Mutating an antibody Fv against a bacterial helix-turn-helix protein

The target was a bacterial helix-turn-helix protein: MKKGGEPDIRERFGAAVRDRRESLHLTQEEFADRAGIHRTYLSDIERGTRNPSLINIERVATALDLKPSELFKRIEQG

The starting heavy chain (HC) and light chain (LC), each numbered sequentially, were: VH: QVQLVESGGGSVQPGRSLRLSCEASGFSITWYRMHWVRQPPGKGLEWVSSISSSGSVTAYADSVKGRFTISRDNARNSLYLQMNSLRLEDTAFYYCAKEKPGSSDSGMALDYWGQGTLVTVSS VL: QSVLTQPPSASGTPGQRVTISCSGSSSNFGAGYVYWYQQLPGTAPKLLIYRNDERPSGVPDRFSGSRSGTSASLAISGLRSEDEADYYCAAEENPSSYTGVFGTGTKVTVL

Every verdict on binding came from a computed assessment of a predicted structure, and nothing was measured.

1. The first candidate combined HC P101L and LC R51K. The proline grazed target R18 and R47, while the arginine lay against R47 despite their like charges. Predicted binding was reduced, and the starting design remained the current lead. The complex could not be modelled reliably, so neither mutation could be singled out.

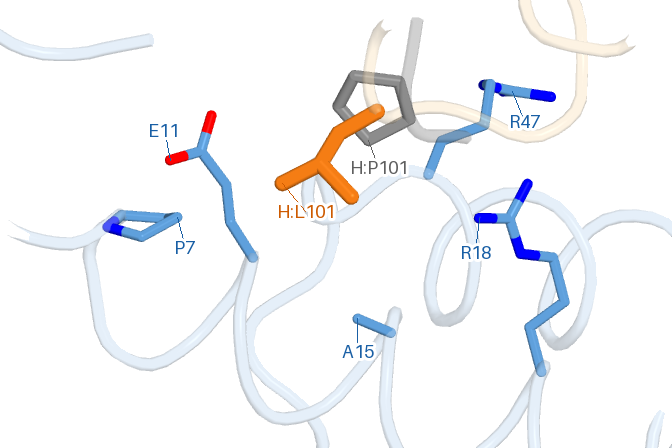
HC P101L is shown with target P7, E11, A15, R18 and R47, with the old side chain gray, the new one orange and the target residues blue. Throughout, dashed lines are the polar contacts of just the one model drawn; a bond that most other predictions lack is treated as absent in the text.

2. HC G107I replaced a CDR-H3 glycine that had no stable contact with the target. The mutation was predicted to boost binding greatly and was carried forward. The isoleucine made no stable contact either, but HC S104 now rested against target E46, and HC D105 formed a salt bridge with target R47. Exchanging flexible glycine for a β-branched residue may have held the loop in a shape that presented these neighbors better.

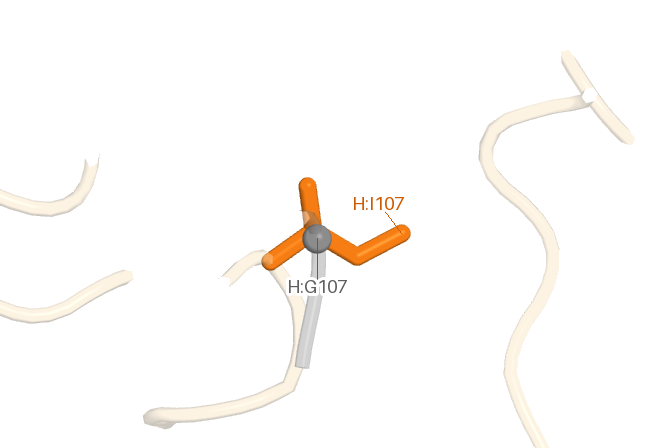
HC G107I is shown with no target residue near enough to draw.

3. HC P101I changed a proline that, in the current lead, had no consistent partner on the target. This candidate came out ahead in the prediction and became the current lead. The isoleucine packed against target P7 and E11, probably adding nonpolar contact with the proline ring and the carbon stem of the glutamate.

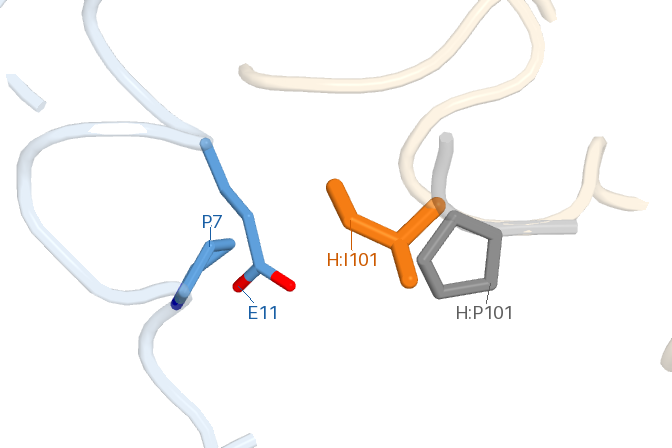
HC P101I is shown with target P7 and E11.

4. HC S52N was paired with LC S96N. The HC serine, in CDR-H2, hydrogen-bonded to target D19, whereas the LC serine, in CDR-L3, had no regular contact. The calculation favored the pair, and both were kept. HC N52 bonded to both target D19 and E22, LC N96 brushed target T27, and HC W31 lost contact with target A15. An amide reaching two carboxylates was a plausible source of the gain, although neither mutation was tested alone.

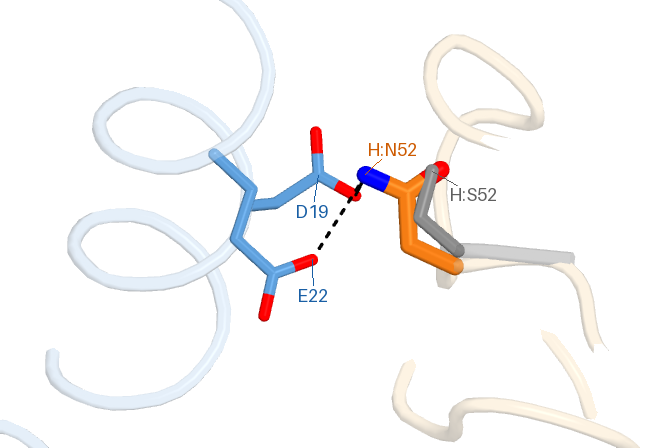
HC S52N is shown with target D19 and E22.

5. HC V57S altered a CDR-H2 valine that rested on target E22. The candidate scored below the current lead and was dropped. Serine only skimmed E22, suggesting that the valine's methyl groups had supplied useful packing against the glutamate side chain.

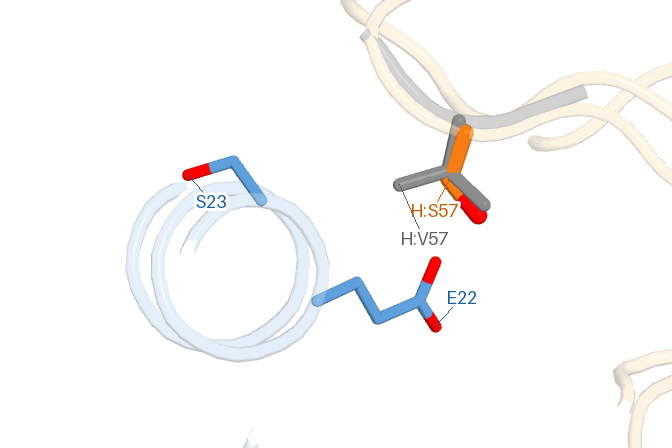
HC V57S is shown with target E22 and S23.

6. HC R33L replaced a CDR-H1 arginine that formed a salt bridge with target E22 while lying near the positive charge of target R18. Predicted binding fell sharply, and the arginine was retained. No dependable binding geometry emerged, but leucine could not have paired with the charge of E22, which was a likely cause.

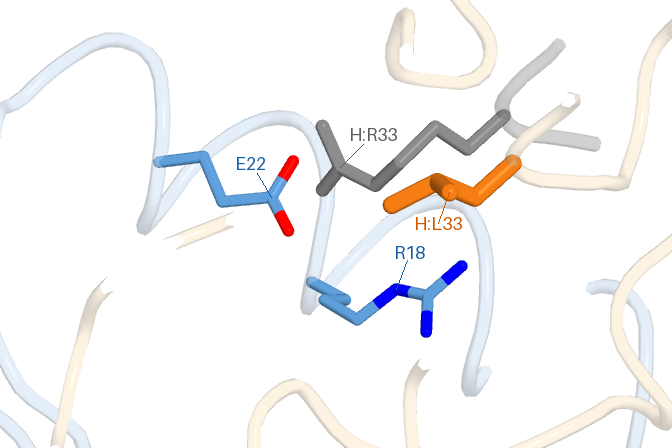
HC R33L is shown with target R18 and E22.

7. HC S104L changed a CDR-H3 serine that hydrogen-bonded to target Q28 and E46, packed against E46 and R47, and made a backbone hydrogen bond with R18. The calculation strongly disfavored it. Leucine kept the backbone bond and touched target R18, Q28, S43, E46 and R47, but the bonds to Q28 and E46 vanished. HC D105 also lost contact with Q28, and LC Y33 and LC R51 with R47, although HC W31 regained target A15. Added bulk apparently could not replace a hydroxyl in this polar site.

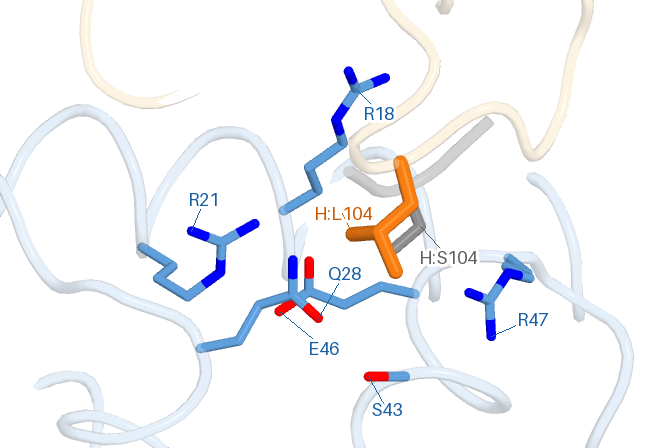
HC S104L is shown with target R18, R21, Q28, S43, E46 and R47.

8. HC T30E and HC S53R were introduced together. The threonine lay against target G78, and the serine held target D19 through backbone and side-chain hydrogen bonds. The pair came out far behind in the prediction. HC E30 only grazed target Q77 and G78. HC R53 kept the backbone bond, packed against target A15 and D19 and bonded to the backbone of target R74, but lacked the side-chain bond to D19. HC W31 lost target G78, and HC S104 lost its packing on target E46. Either mutation could have been responsible.

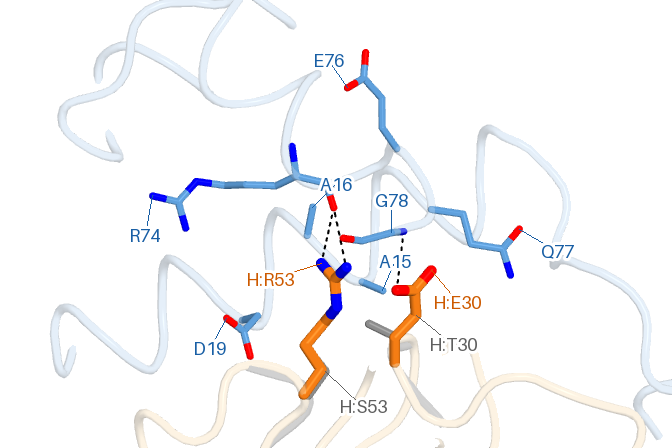
HC S53R and HC T30E are shown with target residues including A15, D19, R74, Q77 and G78.

9. HC W31Y was combined with HC S53I. The CDR-H1 tryptophan covered target P7, R12, I75 and G78, while the serine bonded to target D19. These mutations were predicted to diminish binding and were not kept. Tyrosine gained a hydrogen bond to target E6 but no longer reached I75. Isoleucine packed against target A15 and D19 and preserved only the backbone bond, and HC D105 lost target Q28. The smaller ring, the missing serine hydroxyl or both may have mattered.

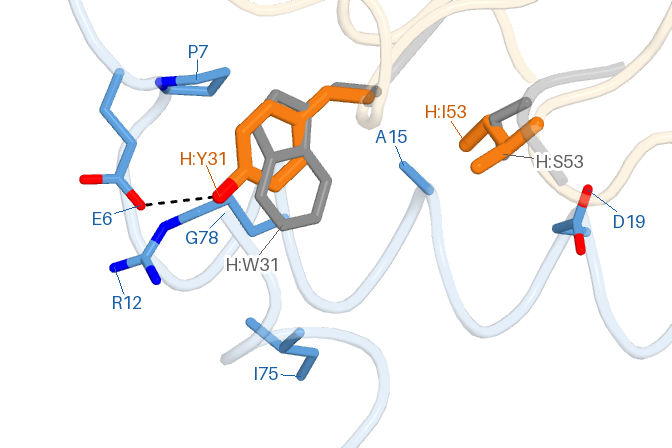
HC W31Y and HC S53I are shown with target E6, P7, R12, A15, D19, I75 and G78.

10. HC R33Q put a neutral amide in place of the arginine that paired with target E22 near target R18. It scored far below the current lead. Glutamine hydrogen-bonded to R18 and removed the like-charge contact, but the salt bridge was gone. Taken with the leucine result, this suggested that pairing with E22 outweighed any repulsion from R18.

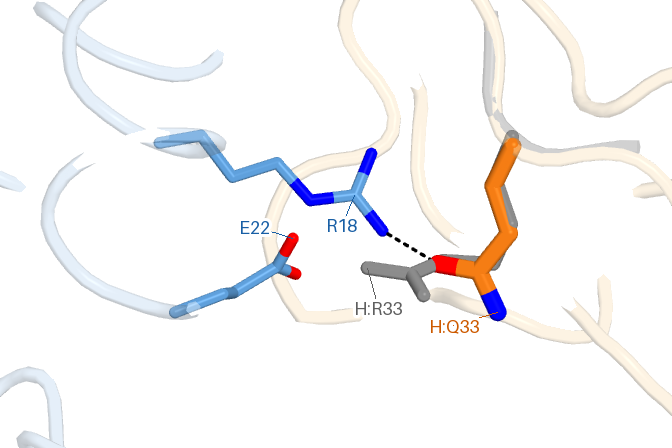
HC R33Q is shown with target R18 and E22.

11. HC S104F placed an aromatic ring where serine had hydrogen-bonded to target Q28 and E46. Predicted binding was greatly reduced. Phenylalanine retained the backbone bond with target R18 and lay against Q28, S43, E46 and R47, while HC D105 lost Q28 and LC R51 lost its packing on R47. Like leucine, it probably covered polar groups without offering them a hydrogen-bonding partner.

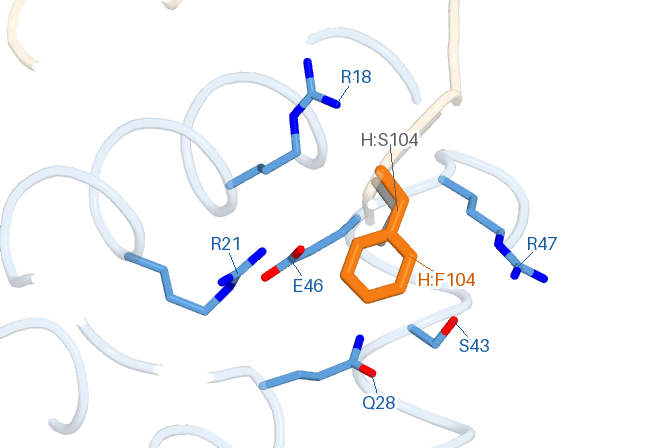
HC S104F is shown with target R18, R21, Q28, S43, E46 and R47.

12. HC V57S was tried with HC E99Y. The valine touched target E22, and the CDR-H3 glutamate formed a salt bridge with target R18. This candidate was heavily disfavored by the calculation, and its position on the target was uncertain. Because HC V57S alone had cost less, removing the charge partner of R18 probably added to the loss.

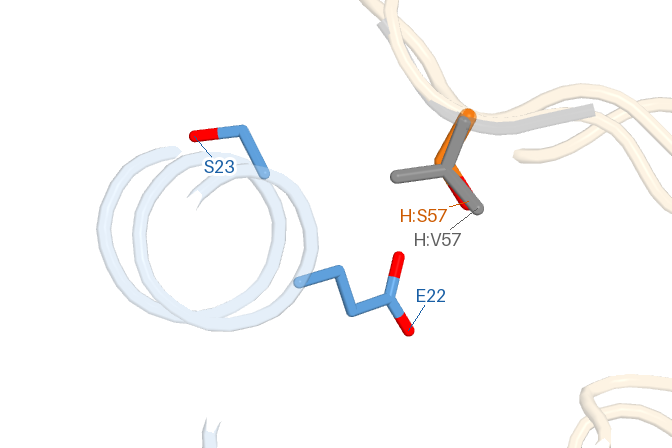
HC V57S is shown with target E22 and S23.

13. HC N52S, a return to the starting residue, accompanied LC Y98A in CDR-L3. The asparagine bonded to target D19 and E22, and the tyrosine leaned on E22. The candidate fell well behind the current lead in the prediction. Serine bonded only to D19, alanine made no lasting contact, and HC D105 lost target Q28. Both mutations withdrew a contact from E22, which may have explained the large drop, but their shares could not be separated.

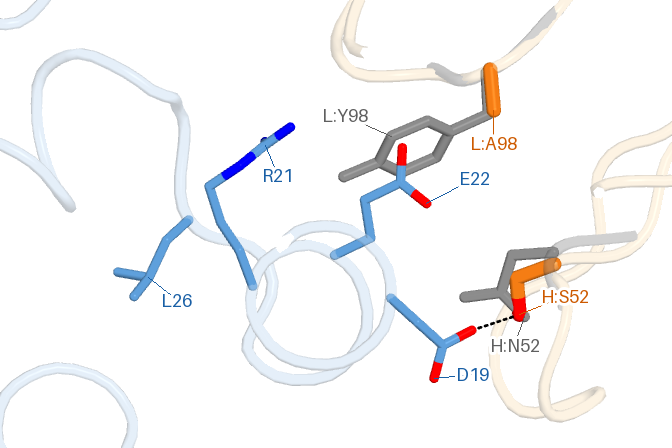
HC N52S and LC Y98A are shown with target D19, R21, E22 and L26.

14. HC W31H exchanged the tryptophan lying across target P7, R12, I75 and G78 for histidine. Predicted binding was reduced, so tryptophan stayed. Histidine reached only P7 and R12. A new backbone hydrogen bond between HC S106 and target R18 apparently did not make up for the surface that the broad indole ring had covered.

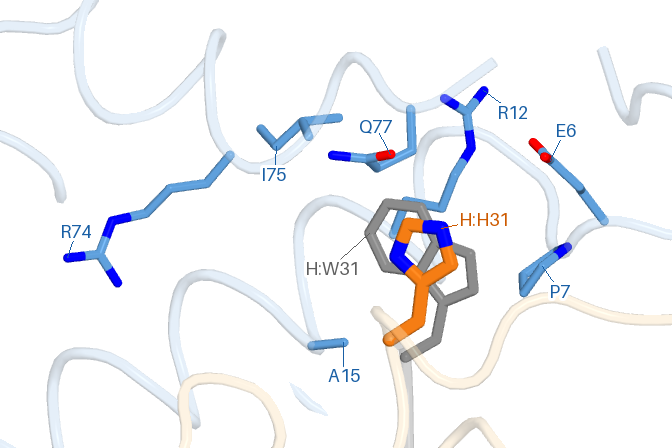
HC W31H is shown with target residues including E6, P7, R12, A15 and I75.

15. HC W31Y and HC N52S changed both the tryptophan on that patch and the asparagine linking target D19 and E22. Together they were predicted to diminish binding substantially. Tyrosine held target P7, R12 and G78 but not I75, and serine made only glancing contact with the two acids. Loosening CDR-H1 and CDR-H2 at once was the likely cost.

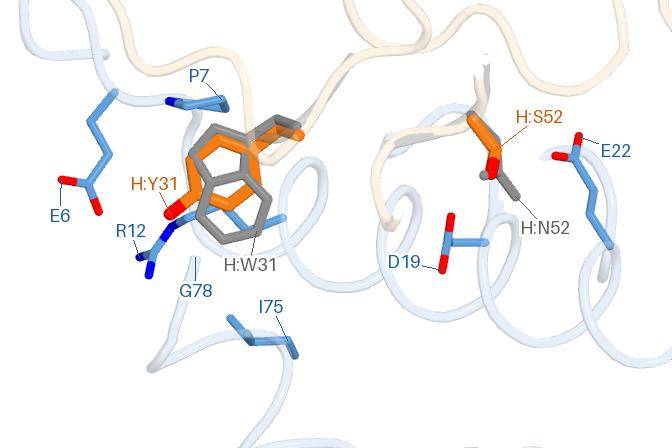
HC W31Y and HC N52S are shown with target residues including P7, R12, D19, E22, I75 and G78.

16. HC S53P and HC S104R replaced two serines, the first bonded to target D19 and the second to target R18, Q28 and E46. The pair scored far below the current lead. Proline, which has neither a backbone NH nor a hydroxyl, merely rested against D19. Arginine lost the serine's bonds and lay against the like charge of target R47. HC D105 also lost Q28, and LC Y33 lost its bond to R47. Missing hydrogen bonds and charge repulsion could both have contributed.

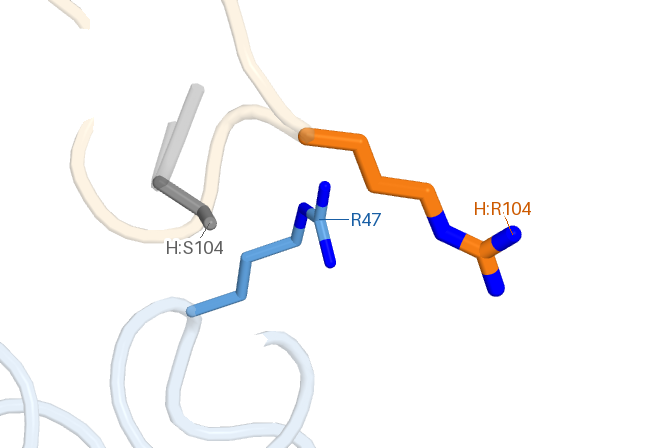
HC S104R is shown with target R47, with the old binder overlaid on the new pose.

17. HC F27L changed a CDR-H1 phenylalanine that only brushed target G4. Predicted binding was essentially unchanged, and the mutation was not adopted. Leucine made a similarly faint contact with target G5, while HC W31 gained target A15 and HC D105 lost target Q28. The position seemed too peripheral for this exchange to matter.

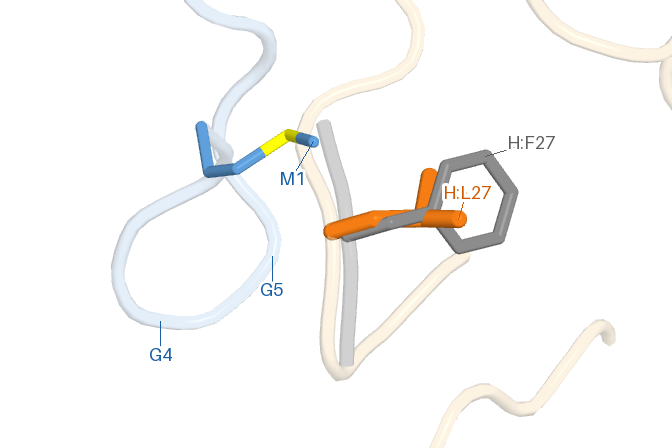
HC F27L is shown with target M1, G4 and G5.

The best design was candidate 4, which carried HC S52N, HC P101I, HC G107I and LC S96N. Its interface was modelled with confidence, and its predicted binding was much improved over the start.

Its sequence was: VH: QVQLVESGGGSVQPGRSLRLSCEASGFSITWYRMHWVRQPPGKGLEWVSSINSSGSVTAYADSVKGRFTISRDNARNSLYLQMNSLRLEDTAFYYCAKEKIGSSDSIMALDYWGQGTLVTVSS VL: QSVLTQPPSASGTPGQRVTISCSGSSSNFGAGYVYWYQQLPGTAPKLLIYRNDERPSGVPDRFSGSRSGTSASLAISGLRSEDEADYYCAAEENPNSYTGVFGTGTKVTVL

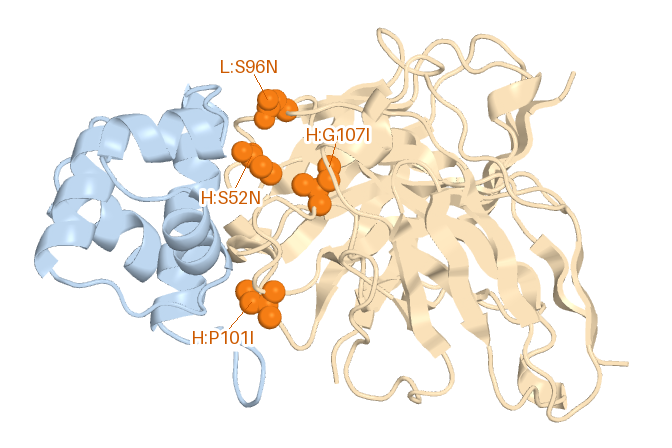
The final complex is shown with the target pale blue, the binder pale orange and the side chains that differ from the start as orange spheres.

Overall, the predictions favored a binder that matched the charged helical face formed by target R18, D19 and E22. This meant an acid at HC 99 for R18, arginine at HC 33 for E22, and small hydrogen-bond donors at HC 52 to 54 around D19, with HC N52 also reaching E22. HC V57 and LC Y98 packed around that glutamate. Near target P7, the calculation preferred a broad tryptophan ring at HC 31 and isoleucine at HC 101. The polar patch of target Q28, E46 and R47 was best served by a small hydroxyl at HC 104 beside the acidic HC D105, apparently supported by isoleucine at HC 107. The predictions argued against neutralizing HC R33, shrinking HC W31 or HC V57, or placing bulk at HC 104. Replacing HC S53, HC E99 or LC Y98 was also disfavored, although each was tested only alongside another mutation.